The target is an Inhibitor I9 domain-containing protein from Saccharomycetales.

Target sequence: MSFKDYIITLKEQASEADVASVKSKVSELGGTIKNEFSLIKGFTASLPVIHFDSIKKHEHVFNVEEDQEVKTQ

Starting nanobody sequence: QVQLQESGGGLVQPGGSLRLSCAASGFTVSNSVMSWVRQAPGEGREWVSTIFRPGDSTYYADSVEGRFTIARDNVKNTLYLLMDSLKSDDTAVYYCARITSASRLRGSEYWGQGTQVTVSS

Predicted structure:
Amino acid sequence: MSFKDYIITLKEQASEADVASVKSKVSELGGTIKNEFSLIKGFTASLPVIHFDSIKKHEHVFNVEEDQEVKTQ
Amino acid sequence: QVQLQESGGGLVQPGGSLRLSCAASGFTVSNSVMSWVRQAPGEGREWVSTIFRPGDSTYYADSVEGRFTIARDNVKNTLYLLMDSLKSDDTAVYYCARITSASRLRGSEYWGQGTQVTVSS
Repeated sequence: MSFKDYIITLKEQASEADVASVKSKVSELGGTIKNEFSLIKGFTASLPVIHFDSIKKHEHVFNVEEDQEVKTQ
Repeated sequence: QVQLQESGGGLVQPGGSLRLSCAASGFTVSNSVMSWVRQAPGEGREWVSTIFRPGDSTYYADSVEGRFTIARDNVKNTLYLLMDSLKSDDTAVYYCARITSASRLRGSEYWGQGTQVTVSS
């Protein structure tokens, strides 16, 4: 099972309960919550690649993209 | 050493325009999820806009959609917020922020001191 790190951004209208629901879905699918953002509604998570589309299609999710290492230079 | 420095704020009349800049160092703006947020006196932070990496997809709060444009200049490694049709409700300190899991829970979304925008007649 191949895992990647993702940035998961929720819709502006999502409630705290909606955010918790998406986090629970990530965990249910074998993922792990890593970091929660304070400035926007969203979080990062490790998730099996095969479940990317399932999370991206979630009603409260605005966008999912692969989290990539930031290079200094 | 991620650094962000906002500039371009000022006093403007209602209906006016302003361009905010966010100069970045320590990372590439083009490879990051970047956001603008604002905070009016005595209020919490309000999300304004986000630009995503692939294809420069953009997302705006309902209160600014159609009036504000988020953009970036990869050569200057700079994020912009182009604000048109400004209203008194837009008065706030504006911050840019980098949104990523790469190492920052302890760091947070990284952001600068902000730049003041004041819209008054």

Every structure and binding outcome described here is predicted by computation, and none is measured.

## Trial 1: L105→S

With L105→S in CDR3, predicted affinity rises, and the variant becomes the incumbent, the design to beat. Leucine rests against target N35, which the small, polar serine only grazes. Binder R98 also loses its contact with target V70, and binder S101 loses target T44 and a backbone hydrogen bond to target D67. These losses do not explain the gain.

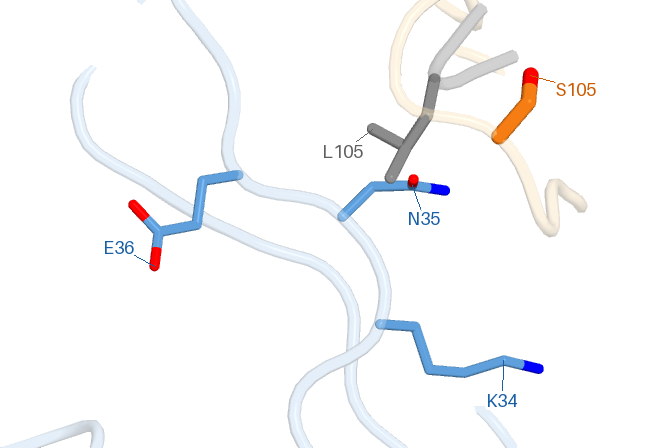
L105→S is shown near target K34, N35 and E36, with the old side chain gray, the new one orange and target residues blue. Dashes in these pictures mark polar contacts in a single prediction; only those that persist from model to model count as bonds in the text.

## Trial 2: I99→W

The CDR3 swap I99→W comes out behind in the prediction. Isoleucine lies against target F37 and I40, two hydrophobic loop residues, whereas the tryptophan variant cannot be placed reliably. The indole ring is probably too bulky for this site, and I99 stays.

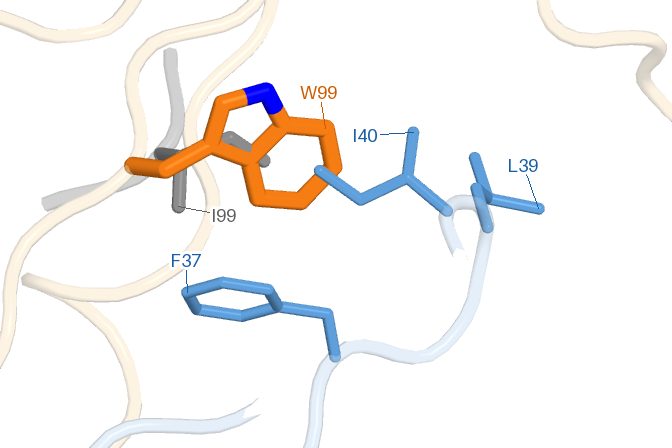
I99→W is shown with target F37, L39 and I40.

## Trial 3: T100→K

After T100→K in CDR3, predicted affinity rises sharply. The incumbent's threonine has no consistent partner, but lysine reaches target I7, F37 and T44 and forms a salt bridge with target D67. Its long hydrocarbon stem and charged tip appear to suit a nonpolar patch bordered by an acid. Binder P54 and A102 also gain contact with target E65 and Q68, respectively. The swap is kept.

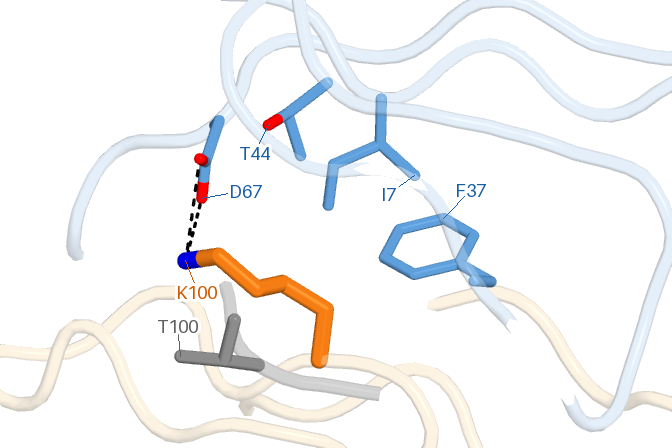
T100→K is shown among target I7, F37, T44 and D67.

## Trial 4: P54→D

P54→D in CDR2 leaves predicted affinity about level. Proline leans on target E65, while aspartate makes a backbone hydrogen bond to it, and neighboring binder R53 engages it more closely. Repulsion between the two carboxylates may cancel these gains. The incumbent is unchanged.

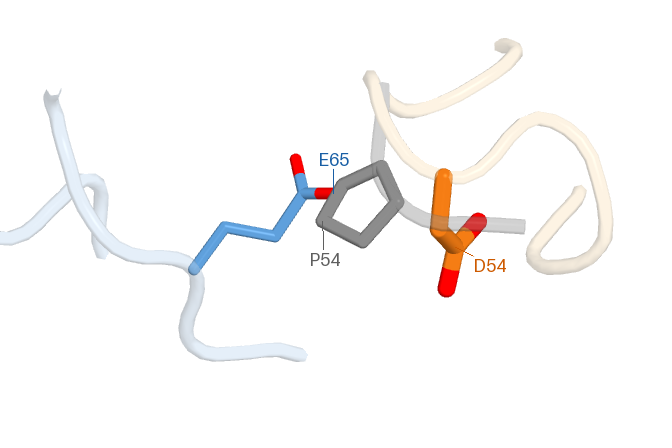
P54→D is shown beside target E65.

## Trial 5: A97→I

At the base of CDR3, A97→I is predicted to be very harmful. Alanine just brushes target L39, and with isoleucine no dependable complex emerges. A branched side chain may crowd the target loop or disturb the footing of CDR3, so alanine remains.

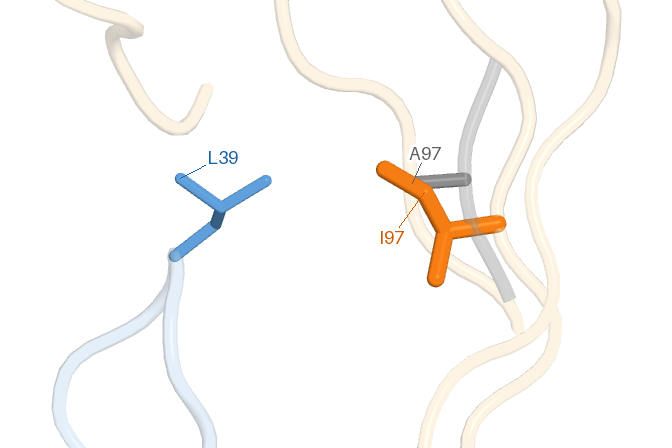
A97→I is shown next to target L39.

## Trial 6: T50→L

Predicted affinity falls steeply with T50→L in CDR2. Threonine makes only glancing contact with target I40, and the leucine variant has no well-defined binding position. Light contact need not mean spare room, and leucine may simply not fit. The swap is dropped.

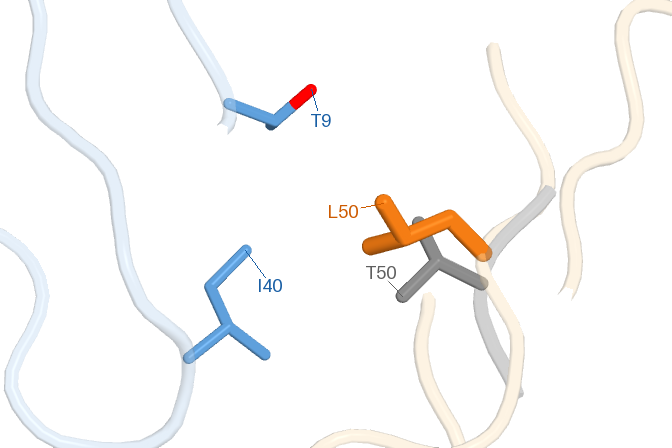
T50→L is shown with target T9 and I40.

## Trial 7: R106→G

R106→G in CDR3 is predicted to be harmless but no help. Neither residue holds a lasting contact with the target, which probably explains why removing a large, charged side chain matters so little. The incumbent keeps R106.

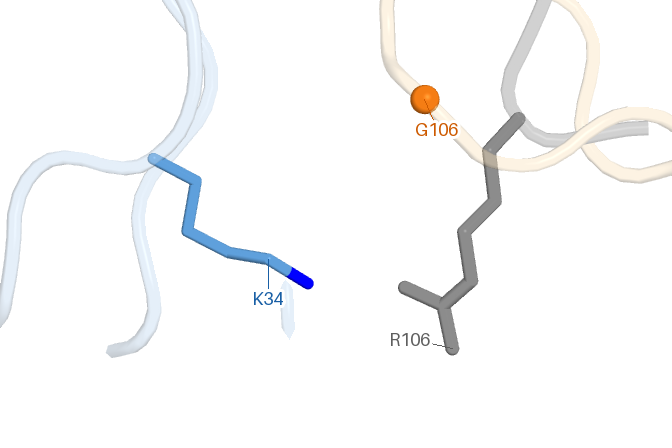
R106→G is shown with target K34.

## Trial 8: K100→I/S103→N/E109→Y

The CDR3 combination K100→I/S103→N/E109→Y comes out far behind in the prediction and is discarded. In the incumbent, K100 pairs with target D67, and S103 only skims target E69. Binder E109 lies along target F37, S38 and L39, hydrogen-bonding to the S38 side chain and the backbone of S38 and L39.

The variant cannot be placed with confidence. Isoleucine cannot form a salt bridge, and tyrosine is unlikely to reproduce a carboxylate's hydrogen bonds, but the blame cannot be assigned to one swap.

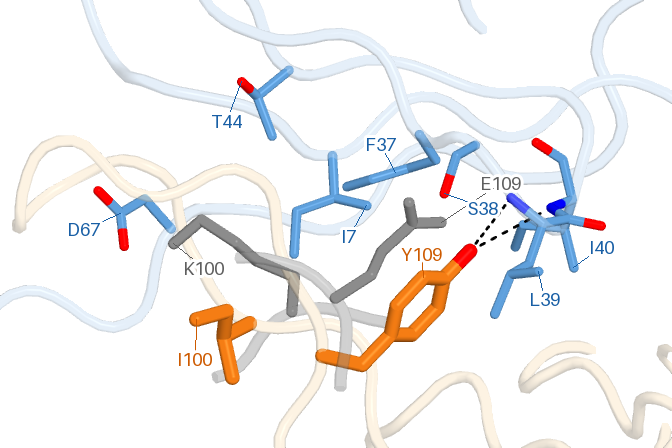
E109→Y and K100→I are shown with target I7, F37, S38, L39, I40, T44 and D67.

## Trial 9: S57→T

S57→T in CDR2 is predicted to be helpful and joins the incumbent. Serine has no regular contact with the target, whereas threonine meets the ring of target F62, on a strand. The added methyl group plausibly supplies useful nonpolar packing, even though binder V33 loses touch with target I7, and binder A102 with target Q68.

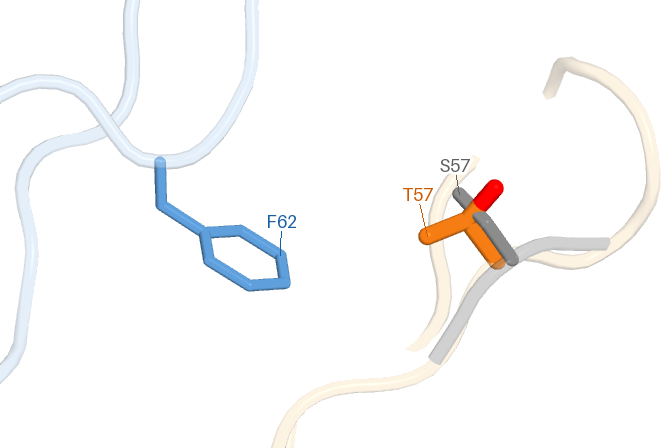
S57→T is shown beside target F62.

## Trial 10: K100→T

When K100→T restores the starting CDR3 residue, predicted affinity falls. The short threonine scarcely reaches target F37, giving up lysine's packing against target I7 and T44 and its salt bridge with target D67. Binder R53 also loses a hydrogen bond to the backbone of target Q68. Reach again seems to matter, and lysine stays.

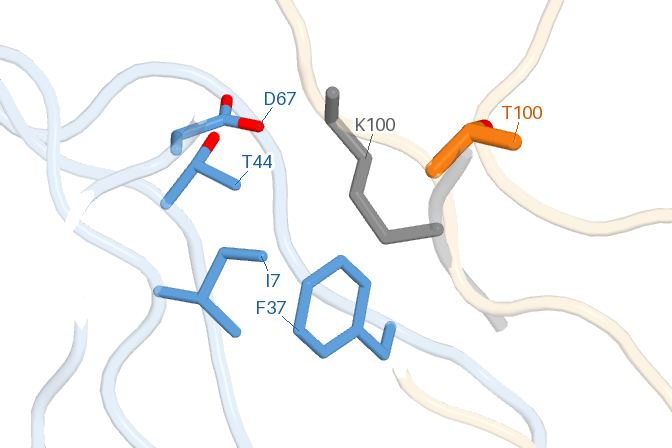
K100→T is shown among target I7, F37, T44 and D67.

## Trial 11: R53→K

The CDR2 variant R53→K comes out behind in the prediction. Lysine preserves the salt bridge with target E65 and the hydrogen bond to the backbone of target E66, but not the one to the backbone of target Q68. Elsewhere, binder E109 loses its bond to the backbone of target L39. Added contact with target E65, and between binder A102 and target D5, does not compensate. Arginine is retained, and its broad guanidinium group may be better at spanning several acceptors.

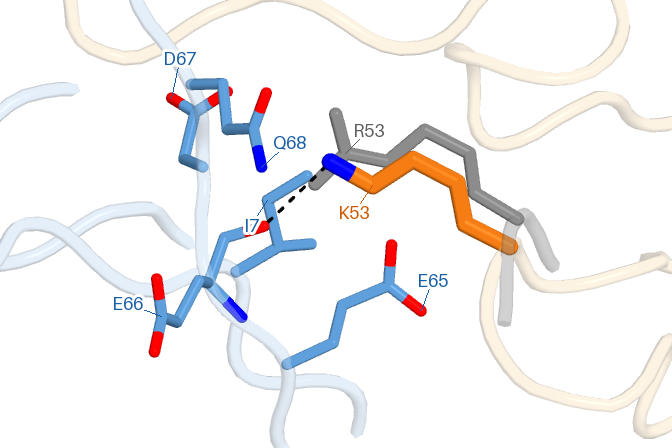
R53→K is shown with target I7, E65, E66, D67 and Q68.

## Trial 12: T50→V/F52→Y/S101→I

Together, T50→V/F52→Y/S101→I are predicted to be very harmful, and none is adopted. In the incumbent's CDR2, F52 sits on target strand residues T9, F62 and N63, while T50 grazes target I40. In CDR3, S101 grazes target D67. The variant yields no trustworthy binding geometry. A buried tyrosine hydroxyl, the lost threonine hydroxyl or the bulk of isoleucine could each be responsible.

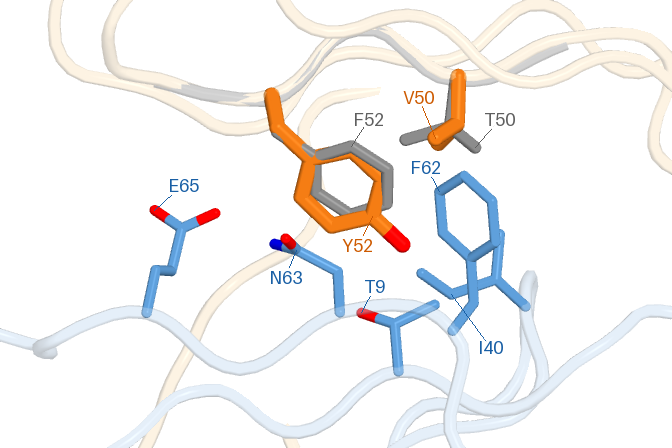
F52→Y and T50→V, laid onto the earlier design's pose, are shown with target T9, I40, F62, N63 and E65.

## Trial 13: P54→D/K100→Q/A102→G

Spanning CDR2 and CDR3, P54→D/K100→Q/A102→G comes out ahead in the prediction, and all three swaps are carried forward. Glutamine covers target I7, F37, T44 and D67 as lysine does, with a hydrogen bond to D67 replacing the salt bridge. This suggests that a positive charge is dispensable here.

Binder D54 and R53 gain backbone hydrogen bonds to target E65, although D54 brings a like charge close and R53 loses its salt bridge. Binder V33 regains target I7, while G102, like alanine, stays at the fringe of the interface. P54→D alone is neutral in an earlier background, and no single swap can be credited.

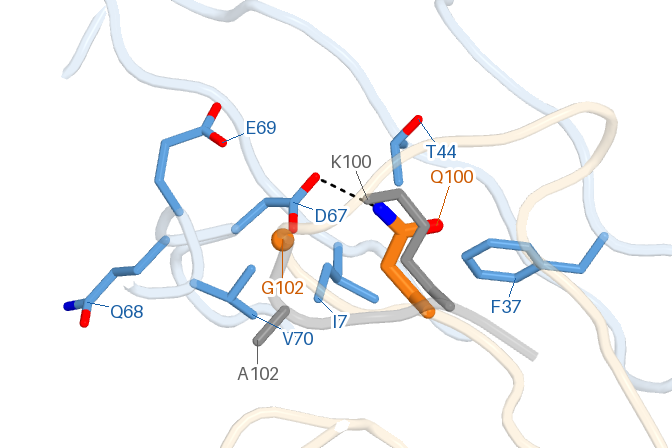
K100→Q and A102→G are shown with target I7, F37, T44, D67, Q68, E69 and V70.

## Trial 14: I99→L

With I99→L in CDR3, predicted affinity falls sharply. Leucine touches the same target residues, F37, L39 and I40, and binder R53 even gains a salt bridge with target D67, so the contacts leave the loss unexplained. Isoleucine, which stays, may fit more closely or steady the loop by branching nearer the backbone.

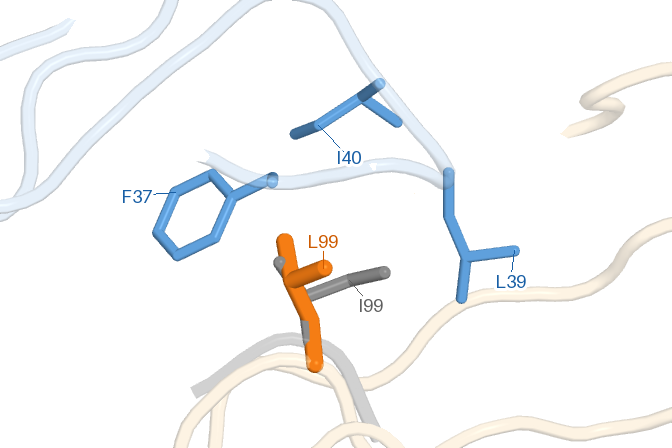
I99→L is shown against target F37, L39 and I40.

## Trial 15: I99→L/Q100→V/S108→K

The CDR3 set I99→L/Q100→V/S108→K finishes far behind in the prediction and is set aside. Leucine holds target L39 and I40 but loses F37. Valine only brushes target F37, forfeiting glutamine's wider packing and its hydrogen bond to target D67. Binder position 108 has no stable partner either way. Because I99→L alone is already very costly, the share of the other swaps is uncertain.

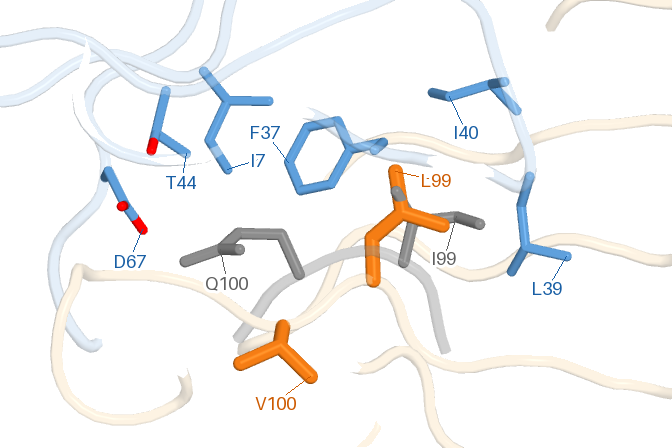
I99→L and Q100→V are shown with target I7, F37, L39, I40, T44 and D67.

## Trial 16: Y59→F

Y59→F in CDR2 is predicted to be strongly harmful. The ring still lies against target K11 and F62 and now touches target E12, but without the hydroxyl it cannot hydrogen-bond to the E12 backbone. That bond is probably an important anchor, and tyrosine is retained.

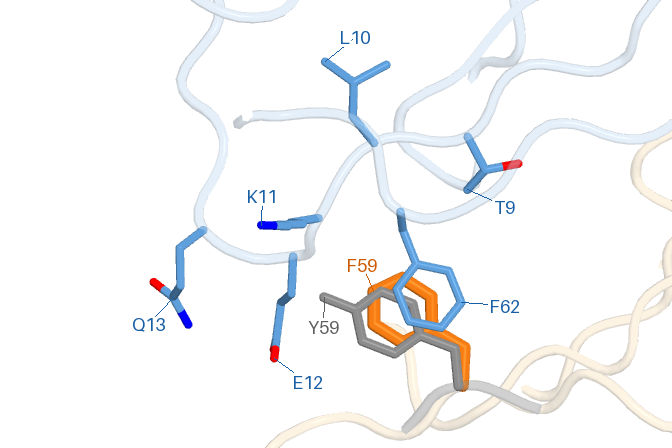
Y59→F is shown with target T9, L10, K11, E12, Q13 and F62.

## The final design and the target's preferences

The best design overall comes from trial 13 and differs from the start by P54→D/S57→T/T100→Q/A102→G/L105→S. It comes out far ahead of the start in the prediction, with a confidently modelled interface.

Final sequence: QVQLQESGGGLVQPGGSLRLSCAASGFTVSNSVMSWVRQAPGEGREWVSTIFRDGDTTYYADSVEGRFTIARDNVKNTLYLLMDSLKSDDTAVYYCARIQSGSRSRGSEYWGQGTQVTVSS

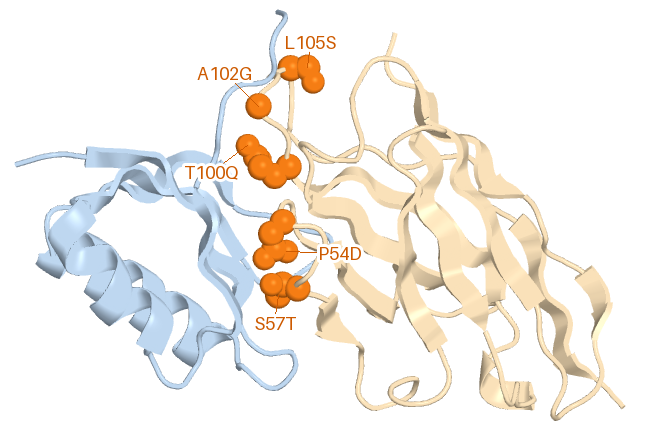
The final complex is shown with the target pale blue, the binder pale orange and side chains that differ from the start as orange spheres.

Against the target loop from F37 to I40, the predictions favor isoleucine at binder position 99 for hydrophobic fit, with binder E109 supplying hydrogen bonds and framework W47 and W111 adding packing. At binder position 100 they favor a long side chain with a polar tip, glutamine or lysine, that covers target I7, F37 and T44 and bonds to target D67.

In CDR2, the favored design gathers F52, T57 and Y59 around target F62. The Y59 hydroxyl bonds to the target backbone at E12, and arginine at position 53 does so at target E66 and Q68.

The predictions disfavor larger aliphatic residues at binder positions 50 and 97 and a short side chain at 100. They also warn against assuming that similar residues are interchangeable, since I99→L, R53→K and Y59→F each lower predicted affinity.